# Reading antibody swaps against a TrmB family regulator

The surface this antibody Fv covers is largely hydrophobic: the face of an N-terminal helix, part of another helix, and a tail ending in tryptophan and leucine. It belongs to a TrmB family transcriptional regulator from Rhodococcus. All structures and outcomes here are computed, with nothing measured in a lab.

Target: MSTAEIASALRVILTLKAAHSSLTASEIAGATQLPHGAVLDALQAAERAGMVIRLERRPGRPATRFTTTELVWL

Starting design: VH: QVQLVQSGAEVKKPGASVKVSCKASGYTFTNSFIHWVRQAPGQGLEWMGYIYPKSGRTNYHQNFKDRVTMTRDTSISTAYMELSRLRSDDTAVYYCARIGDTPGEVFVFAPWGQGTTVTVSS VL: DIVMSQSPSSLSASVGDRVTITCKSSQSLFLEFVGVSFLAWYQQKPGKSPKLLIYWASTRASGVPDRFSGSGSGTDFTLTISSLQPEDFATYYCQQMYSKPTFGQGTKLEIK

This is the structural model for those sequences.
């Protein structure tokens, strides 16, 4: 990963750890001020690494939500 | 460009409380964690906890959990740390520090505030 | 808590010397997902707040002279000053951010 990609991925993880609940990719993009595509790339990479869980959609929740599996900070 | 400016020095008696402010500028206040770190005279650095300004979520070190409260006011980009039931060994310089949010500074403290000296004397 | 142990606690050196400070963590700071260790080095001058020098074990922060370098991975880390300058008189701290932040006890560098 490039330095910029590492930084973006860590900011996405930080945002998810700070959240009281799971977030959508759009909510993460708004919180980080990253492009939506960069957030999606970071989420995909983090999911492959086991750092992020993609949550199942529920009735009345049209967007996929994400949360962390691992705490860098407790 | 990015700055954290803290409130002035405080002198307190044992049993009192102190509230230190940390005003941020040069970045989007709600996007970065604010941590609080103290340094007793001639001693090393001791982490106290953090606040995430967007949500107000906090995490305190167990040594301070029953005496510290960290808050923020997003309308004025200011974080606060209040320490209650002060004792003489709480005499220290108290720093706020931001988690870096630029590509080169993620997961590090940059910048630090200038520090606030709190003296607790009987 | 992850314990950070610095060595030495203090040292004296002359302008132009090469100086090495070590830091050892009680557990690995390496996160395979991003391929970096979450170890930072700070400089603190008397009466001043800490200043970031090195992050991710070996990456120099913006505006830090290239005589400062960091190395190591996992648990064993080193800060090197290749040619000591008078303004490098300070105390140096390592700090981990793999979990709740903890700091080394500091290394006081005196220049003669």
């Amino acid at each position: 990963m490039s330095t910029a990609e590492i930084a973006s991925a860590l900011r996405v993880i930080l945002t998810l750890k700070a959240a009281h609940s799971s977030l959508t990719a759009s909510e993460i993009a708004g919180a980080t001020q990253l492009p939506h595509g960069a957030v999606l790339d970071a989420l995909q990479a983090a999911e492959r690494a086991g750092m992020v869980i993609r949550l199942e959609r529920r009735p009345g929740r049209p967007a996929t939500r994400f949360t962390t599996t691992e705490l860098v900070w407790l | 460009q990015v700055q954290l400016v803290q409130s002035g020095a405080e002198v307190k008696k044992p049993g009192a409380s102190v509230k230190v402010s940390c005003k941020a500028s040069g970045y989007t206040f709600t996007n970065s964690f604010i941590h609080w770190v103290r340094q007793a005279p001639g001693q090393g650095l001791e982490w106290m906890g953090y606040i995430y300004p967007k949500s107000g979520r906090t995490n305190y070190h167990q040594n301070f959990k029953d005496r510290v409260t960290m808050t923020r006011d997003t309308s004025i980009s200011t974080a606060y740390m209040e320490l209650s039931r002060l004792r003489s060994d709480d005499t220290a310089v108290y720093y706020c520090a931001r988690i870096g949010d630029t590509p080169g500074e993620v997961f590090v403290f940059a910048p630090w505030g200038q520090g606030t000296t709190v003296t607790v004397s009987s | 808590d992850i314990v950070m142990s610095q060595s030495p606690s203090s040292l004296s050196a002359s302008v132009g010397d090469r100086v090495t400070i070590t830091c050892k963590s009680s557990q690995s700071l390496f996160l395979e997902f991003v391929g970096v260790s979450f170890l930072a080095w700070y400089q603190q001058k008397p009466g001043k707040s800490p200043k970031l020098l090195i992050y991710w074990a070996s990456t120099r922060a913006s505006g830090v002279p290239d005589r400062f370098s960091g190395s190591g991975s996992g648990t064993d880390f080193t800060l090197t000053i290749s040619s000591l300058q008078p303004e490098d008189f300070a105390t140096y701290y390592c700090q981990q951010m793999y979990s709740k932040p903890t700091f080394g006890q500091g290394t006081k560098l005196e220049i003669k």

Binder residues carry H: or L: for the heavy or light chain, and target residues have no prefix. Numbering is sequential along each chain. Each variant is built on the best design so far, called the parent.

## H:F107Y

H:F107, in CDR-H3, rests against L10, L14 and W73. Does predicted binding go up, go down or stay flat with tyrosine?

Up, and this variant becomes the parent. Tyrosine meets L14 and L74, while H:Y50 gains a hydrogen bond to the L74 backbone and L:K100 reaches W73. A fuller grip on the tail probably helps.

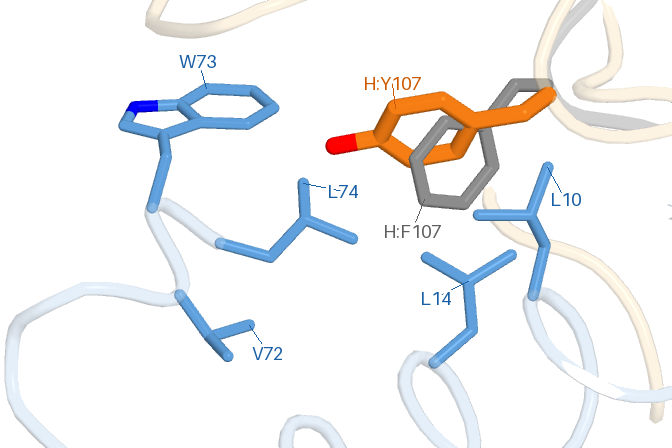
H:F107Y beside L10, L14, W73 and L74, with the old side chain gray, the new one orange and target residues blue. These views use one predicted model apiece and draw its polar contacts as dashes; the description keeps to bonds found in a majority of the models.

## H:F33Y and H:Y107G

H:F33, in CDR-H1, contacts L14, A18 and L74, and H:Y107 contacts L14 and L74. How do these swaps alter recognition?

Predicted recognition is about unchanged, so the parent stays. H:Y33 keeps only A18 and glycine makes no lasting contact, though L:F33 gains A42. The contacts do not explain why these losses are tolerated.

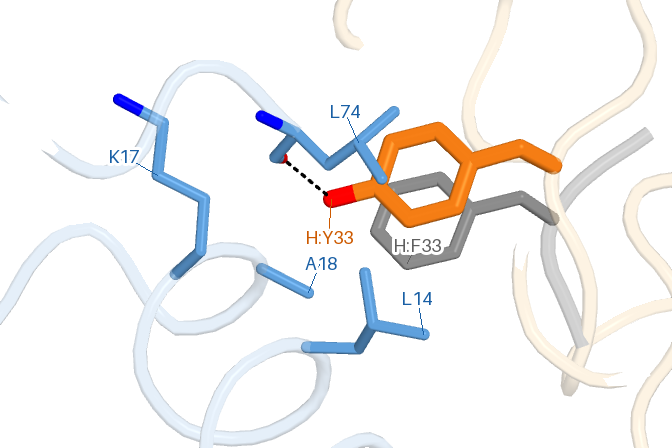
H:F33Y with L14, K17, A18 and L74.

## H:N31A and H:R57I

H:N31 only grazes the target. H:R57, in CDR-H2, hydrogen-bonds to the L74 backbone but lies near the similarly charged K17. Should we expect these swaps to leave binding intact or change it?

They leave predicted binding intact and are not kept. Alanine has no stable contact, and isoleucine leans on H20. Relief from charge repulsion may offset the lost bond.

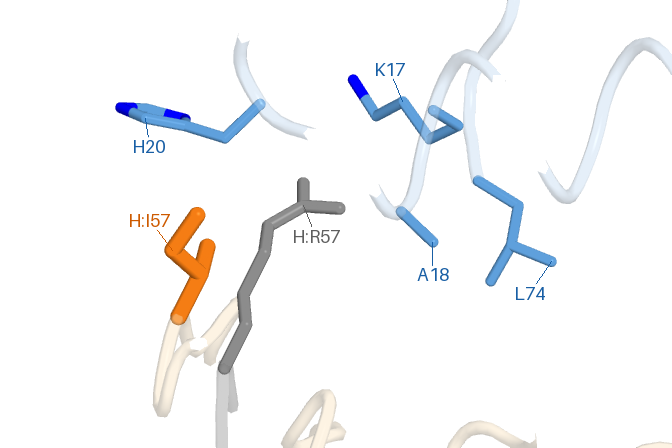
H:R57I with K17, A18, H20 and L74.

## H:S55D and H:I99M

H:S55, in CDR-H2, brushes A18 and H20, while H:I99, in CDR-H3, just reaches L14. Where does this variant stand relative to the parent?

Ahead in predicted binding, and both swaps carry forward. Methionine settles against L74 and L:F33 gains A42, while aspartate remains peripheral. Methionine's flexible reach may suit the tail, but neither swap is tested alone.

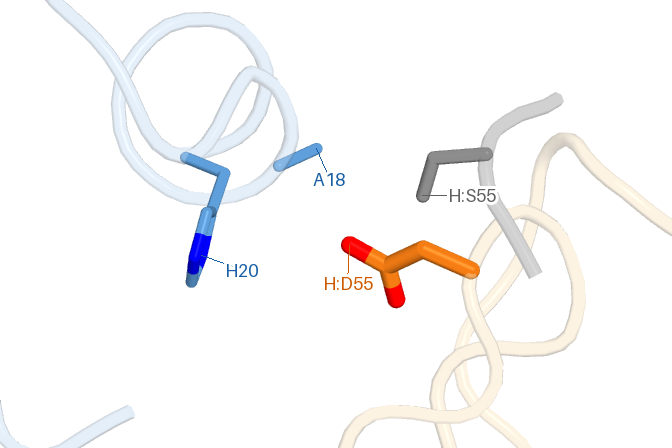
H:S55D beside A18 and H20.

## H:F33Y and L:F33L

H:F33 now touches L74. L:F33, in CDR-L1, spans A9, I13, A42, A45, A46 and M51. Is predicted binding up, down or flat?

Flat, and the parent stays. Tyrosine keeps L74, and leucine holds the patch apart from A9 and A42. A smaller hydrophobic residue may suffice between the helices, unless the other swap masks a cost.

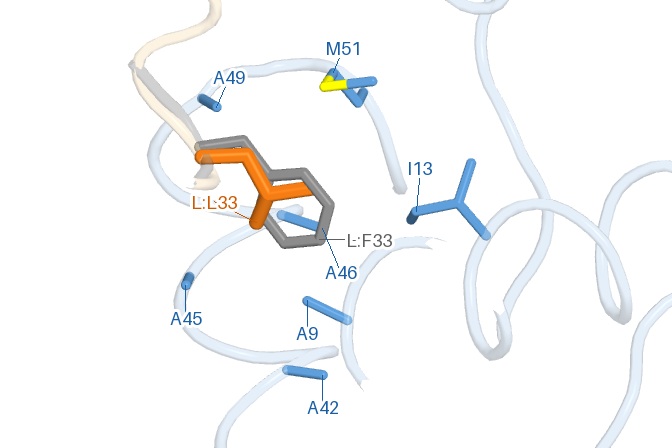
L:F33L among A9, I13, A42, A45, A46 and M51.

## H:M99W and H:P103R

Within CDR-H3, H:M99 lies against L74 and H:P103 skims A7 and R11. What happens to recognition with larger residues at both?

Modelled recognition hardly changes, and neither is kept. Tryptophan retains L74, while arginine finds no steady partner. Added packing elsewhere on L10 and L14 may balance lost contacts with W73.

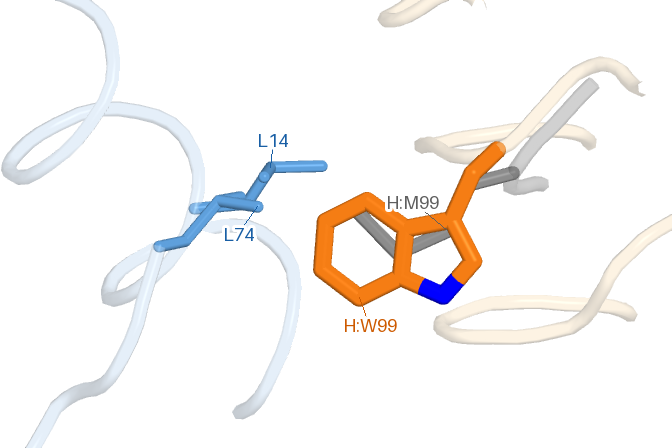
H:M99W beside L14 and L74.

## H:F33Y and H:P103G

The parent still has H:F33 against L74 and H:P103 at the edge of A7 and R11. Should this pair leave binding intact or change it?

It changes predicted binding for the better, giving a new parent. The contacts stay the same and offer no explanation. Glycine may let the loop relax, but its contribution cannot be separated from tyrosine's.

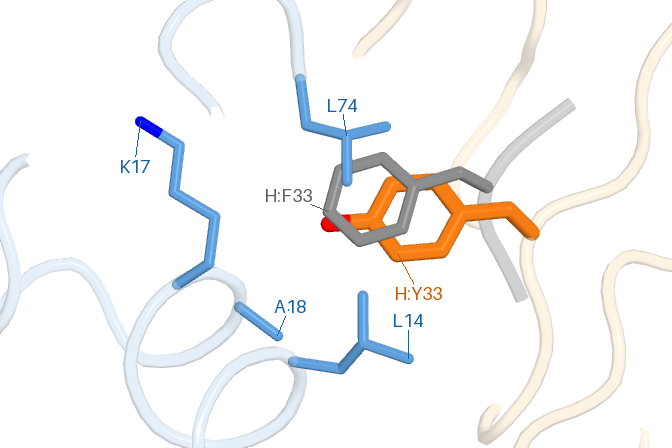
H:F33Y near L14, K17, A18 and L74.

## L:F38W and L:S99V

L:F38, in CDR-L1, sits on L10, and L:S99, in CDR-L3, lightly touches W73. Where does this variant stand against the parent?

Behind in predicted binding, so it is dropped. Both new residues keep the old contacts. The larger ring may fit poorly beside L10, although the contacts alone show no cause.

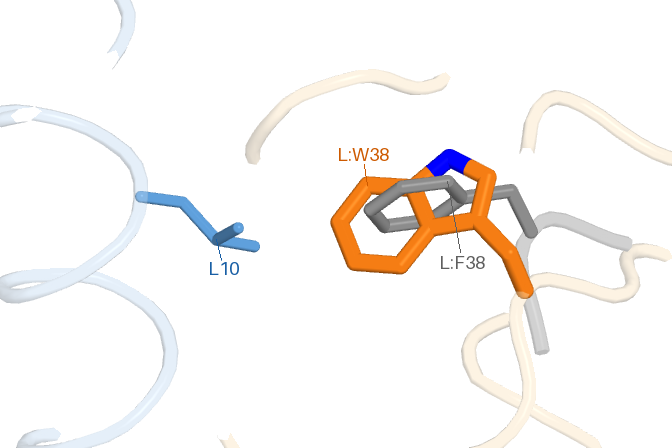
L:F38W beside L10.

## H:Y50L and L:K100Y

H:Y50, in CDR-H2, presses on W73 and L74 and hydrogen-bonds to the L74 backbone. L:K100, in CDR-L3, flanks W73. Does predicted binding rise, fall or hold?

It holds, and the parent remains. Both replacements touch W73, but leucine gives up L74 and H:H35 loses W73. New packing between H:Y107 and L74 may compensate.

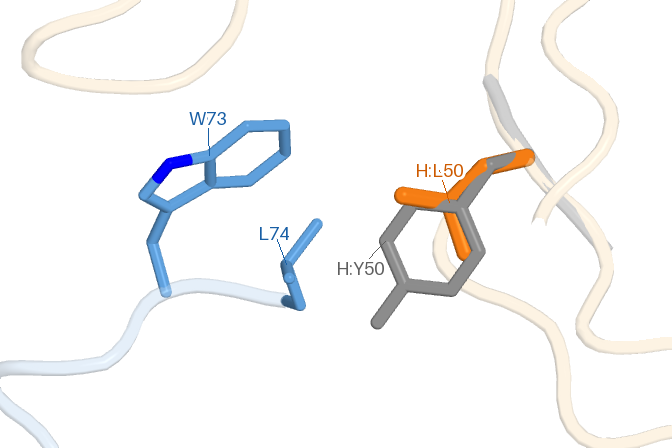
H:Y50L with W73 and L74, the old binder overlaid on the new pose.

## L:F38W and L:K100V

L:F38 covers L10, and L:K100 lies along W73. How does this pairing alter recognition?

Predicted recognition worsens, and the parent stays. Tryptophan keeps L10, valine scarcely reaches W73, and H:Y107 loses its hydrogen bond to W73. Two setbacks sharing L:F38W cast suspicion on that ring, without isolating it.

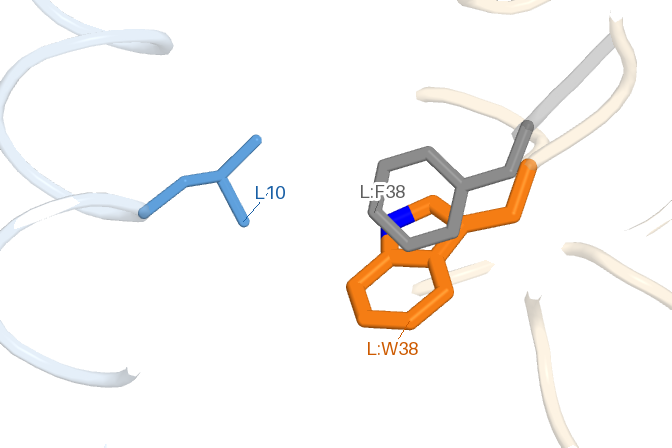
L:F38W against L10.

## H:Y107F and L:K100R

H:Y107 contacts L14, L71 and W73, hydrogen-bonding to the last, which L:K100 also touches. Should we expect binding to stay intact or shift?

It stays intact in the prediction, and neither swap is adopted. Phenylalanine turns to L10, L14 and L74, while arginine keeps W73. A new bond from the L:M97 backbone to W73 may make up for the missing hydroxyl.

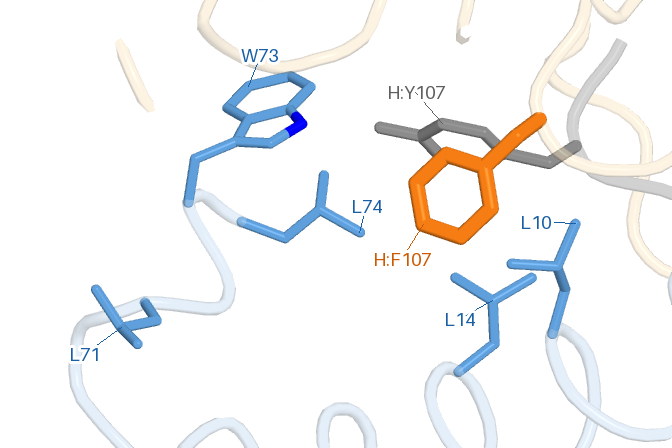
H:Y107F with L10, L14, L71, W73 and L74.

## H:R57F and H:M99V

H:R57 now lies against A18 and H20, hydrogen-bonding to H20 and the A18 backbone. H:M99 meets L74. Where do these swaps place the variant?

Far behind the parent in predicted binding, so it is discarded. Phenylalanine touches H20 but cannot supply those bonds, valine hardly reaches L74, and H:Y107 loses its bond to W73. Both swaps may contribute, though an earlier parent tolerated losing the arginine when it made different contacts.

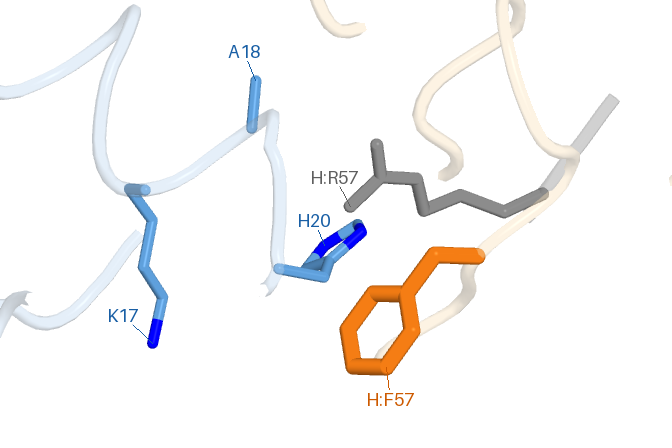
H:R57F beside K17, A18 and H20.

## H:V106P and H:Y107F

H:V106, in CDR-H3, nestles among A7, L10 and R11. H:Y107 meets L14 and L71 and bonds to W73. How does recognition respond?

Predicted recognition is much the same, so the parent stands. Proline keeps valine's contacts, and phenylalanine takes L10, L14 and L74. New backbone bonds from H:G104 to R11 and L:M97 to W73 may offset H:R57 releasing A18.

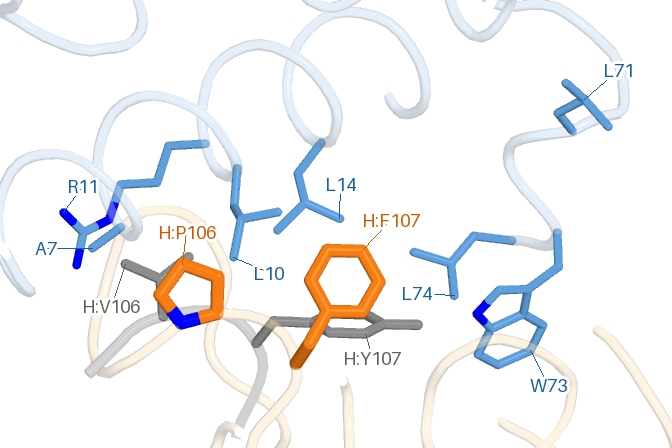
H:Y107F and H:V106P with A7, L10, R11, L14, W73 and L74.

## H:Y107W and L:E32S

H:Y107 still sits among L14, L71 and W73, while L:E32, in CDR-L1, has no consistent target contact. Should these swaps preserve binding or change it?

They change predicted binding for the better, and both carry forward. Tryptophan spans L10, I13, L14, V72 and L74, and serine grazes A49. H:D55 gains H20, L:V34 gains M1, and the L:M97 backbone bonds to W73. The broad indole plausibly bridges helix and tail, though removing glutamate may also matter.

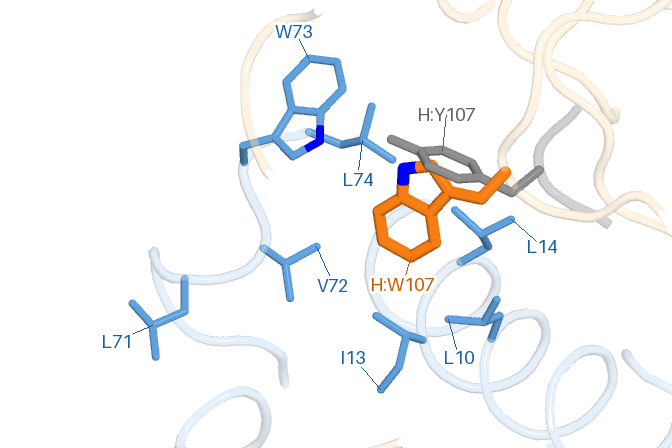
H:Y107W among L10, I13, L14, V72 and L74.

## H:T102E and H:V106I

In CDR-H3, H:T102 brushes R11 and H:V106 contacts A7, L10 and R11. Is predicted binding up, down or flat?

Flat, and the parent is retained. Glutamate forms no salt bridge with R11, isoleucine repeats valine's contacts, and H:D55 loses its packing against H20. The added charge and bulk apparently find little to engage.

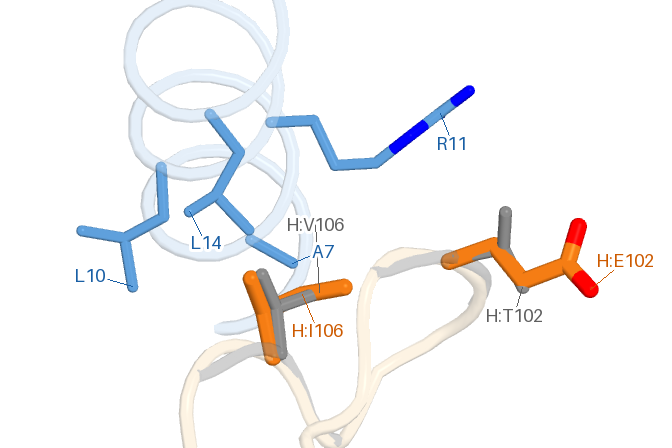
H:V106I and H:T102E with A7, L10, R11 and L14.

## H:W107G and L:M97G

H:W107 links helix and tail, while L:M97, in CDR-L3, holds W73 through packing and a backbone hydrogen bond. Where does a variant with glycine at both stand?

Far behind the parent in predicted binding, and it is dropped. H:G107 loses steady contact and L:G97 only skims W73, probably hollowing out the interface. Glycine at H:107 was tolerated in an earlier setting, so the loss cannot be assigned to that position alone.

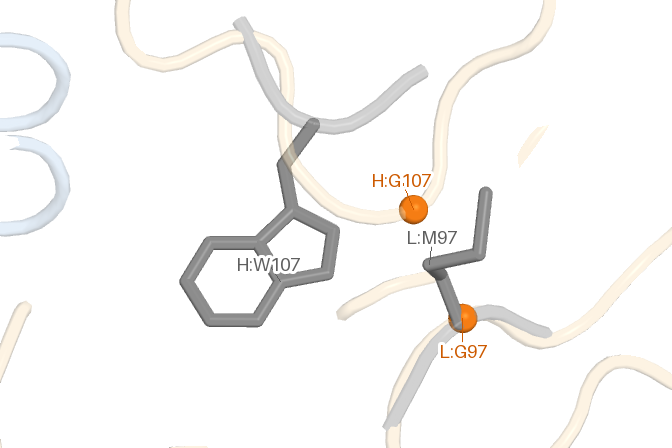
H:W107G and L:M97G, with the old binder overlaid on the new pose.

## The resulting design and what the target wants

The best design is the variant that added H:Y107W and L:E32S. Relative to the start, it carries H:F33Y, H:S55D, H:I99M, H:P103G, H:F107W and L:E32S. Its predicted binding is far better, and its interface is modelled with confidence.

Final design: VH: QVQLVQSGAEVKKPGASVKVSCKASGYTFTNSYIHWVRQAPGQGLEWMGYIYPKDGRTNYHQNFKDRVTMTRDTSISTAYMELSRLRSDDTAVYYCARMGDTGGEVWVFAPWGQGTTVTVSS VL: DIVMSQSPSSLSASVGDRVTITCKSSQSLFLSFVGVSFLAWYQQKPGKSPKLLIYWASTRASGVPDRFSGSGSGTDFTLTISSLQPEDFATYYCQQMYSKPTFGQGTKLEIK

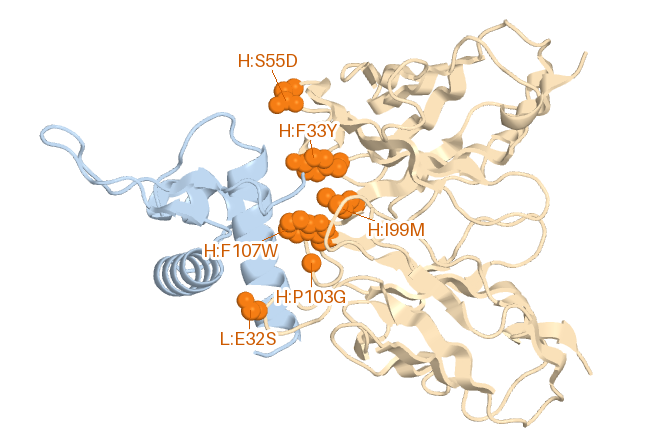
The final complex, with the target pale blue, the binder pale orange and side chains that differ from the start as orange spheres.

The predictions favor hydrophobic cover running from the helices to the tail, with a large aromatic at H:107 between them. Around L10, they favor L:V34, L:F38, L:W56 and a compact nonpolar residue at H:106. L:F33 fills the patch by I13 and M51, where leucine also appears acceptable.

At the tail, the favored design sets H:M99 and H:Y33 against L74 and surrounds W73 with H:Y50, L:M97 and L:K100. Polar side chains suit the rim, where H:D55 bonds to H20 and H:R57 to the backbone of K17 and A18.

The cautions all come from paired swaps. The predictions argue against tryptophan at L:38, against losing the H:R57 bonds while shortening H:99, and against stripping the side chains from H:107 and L:97 together.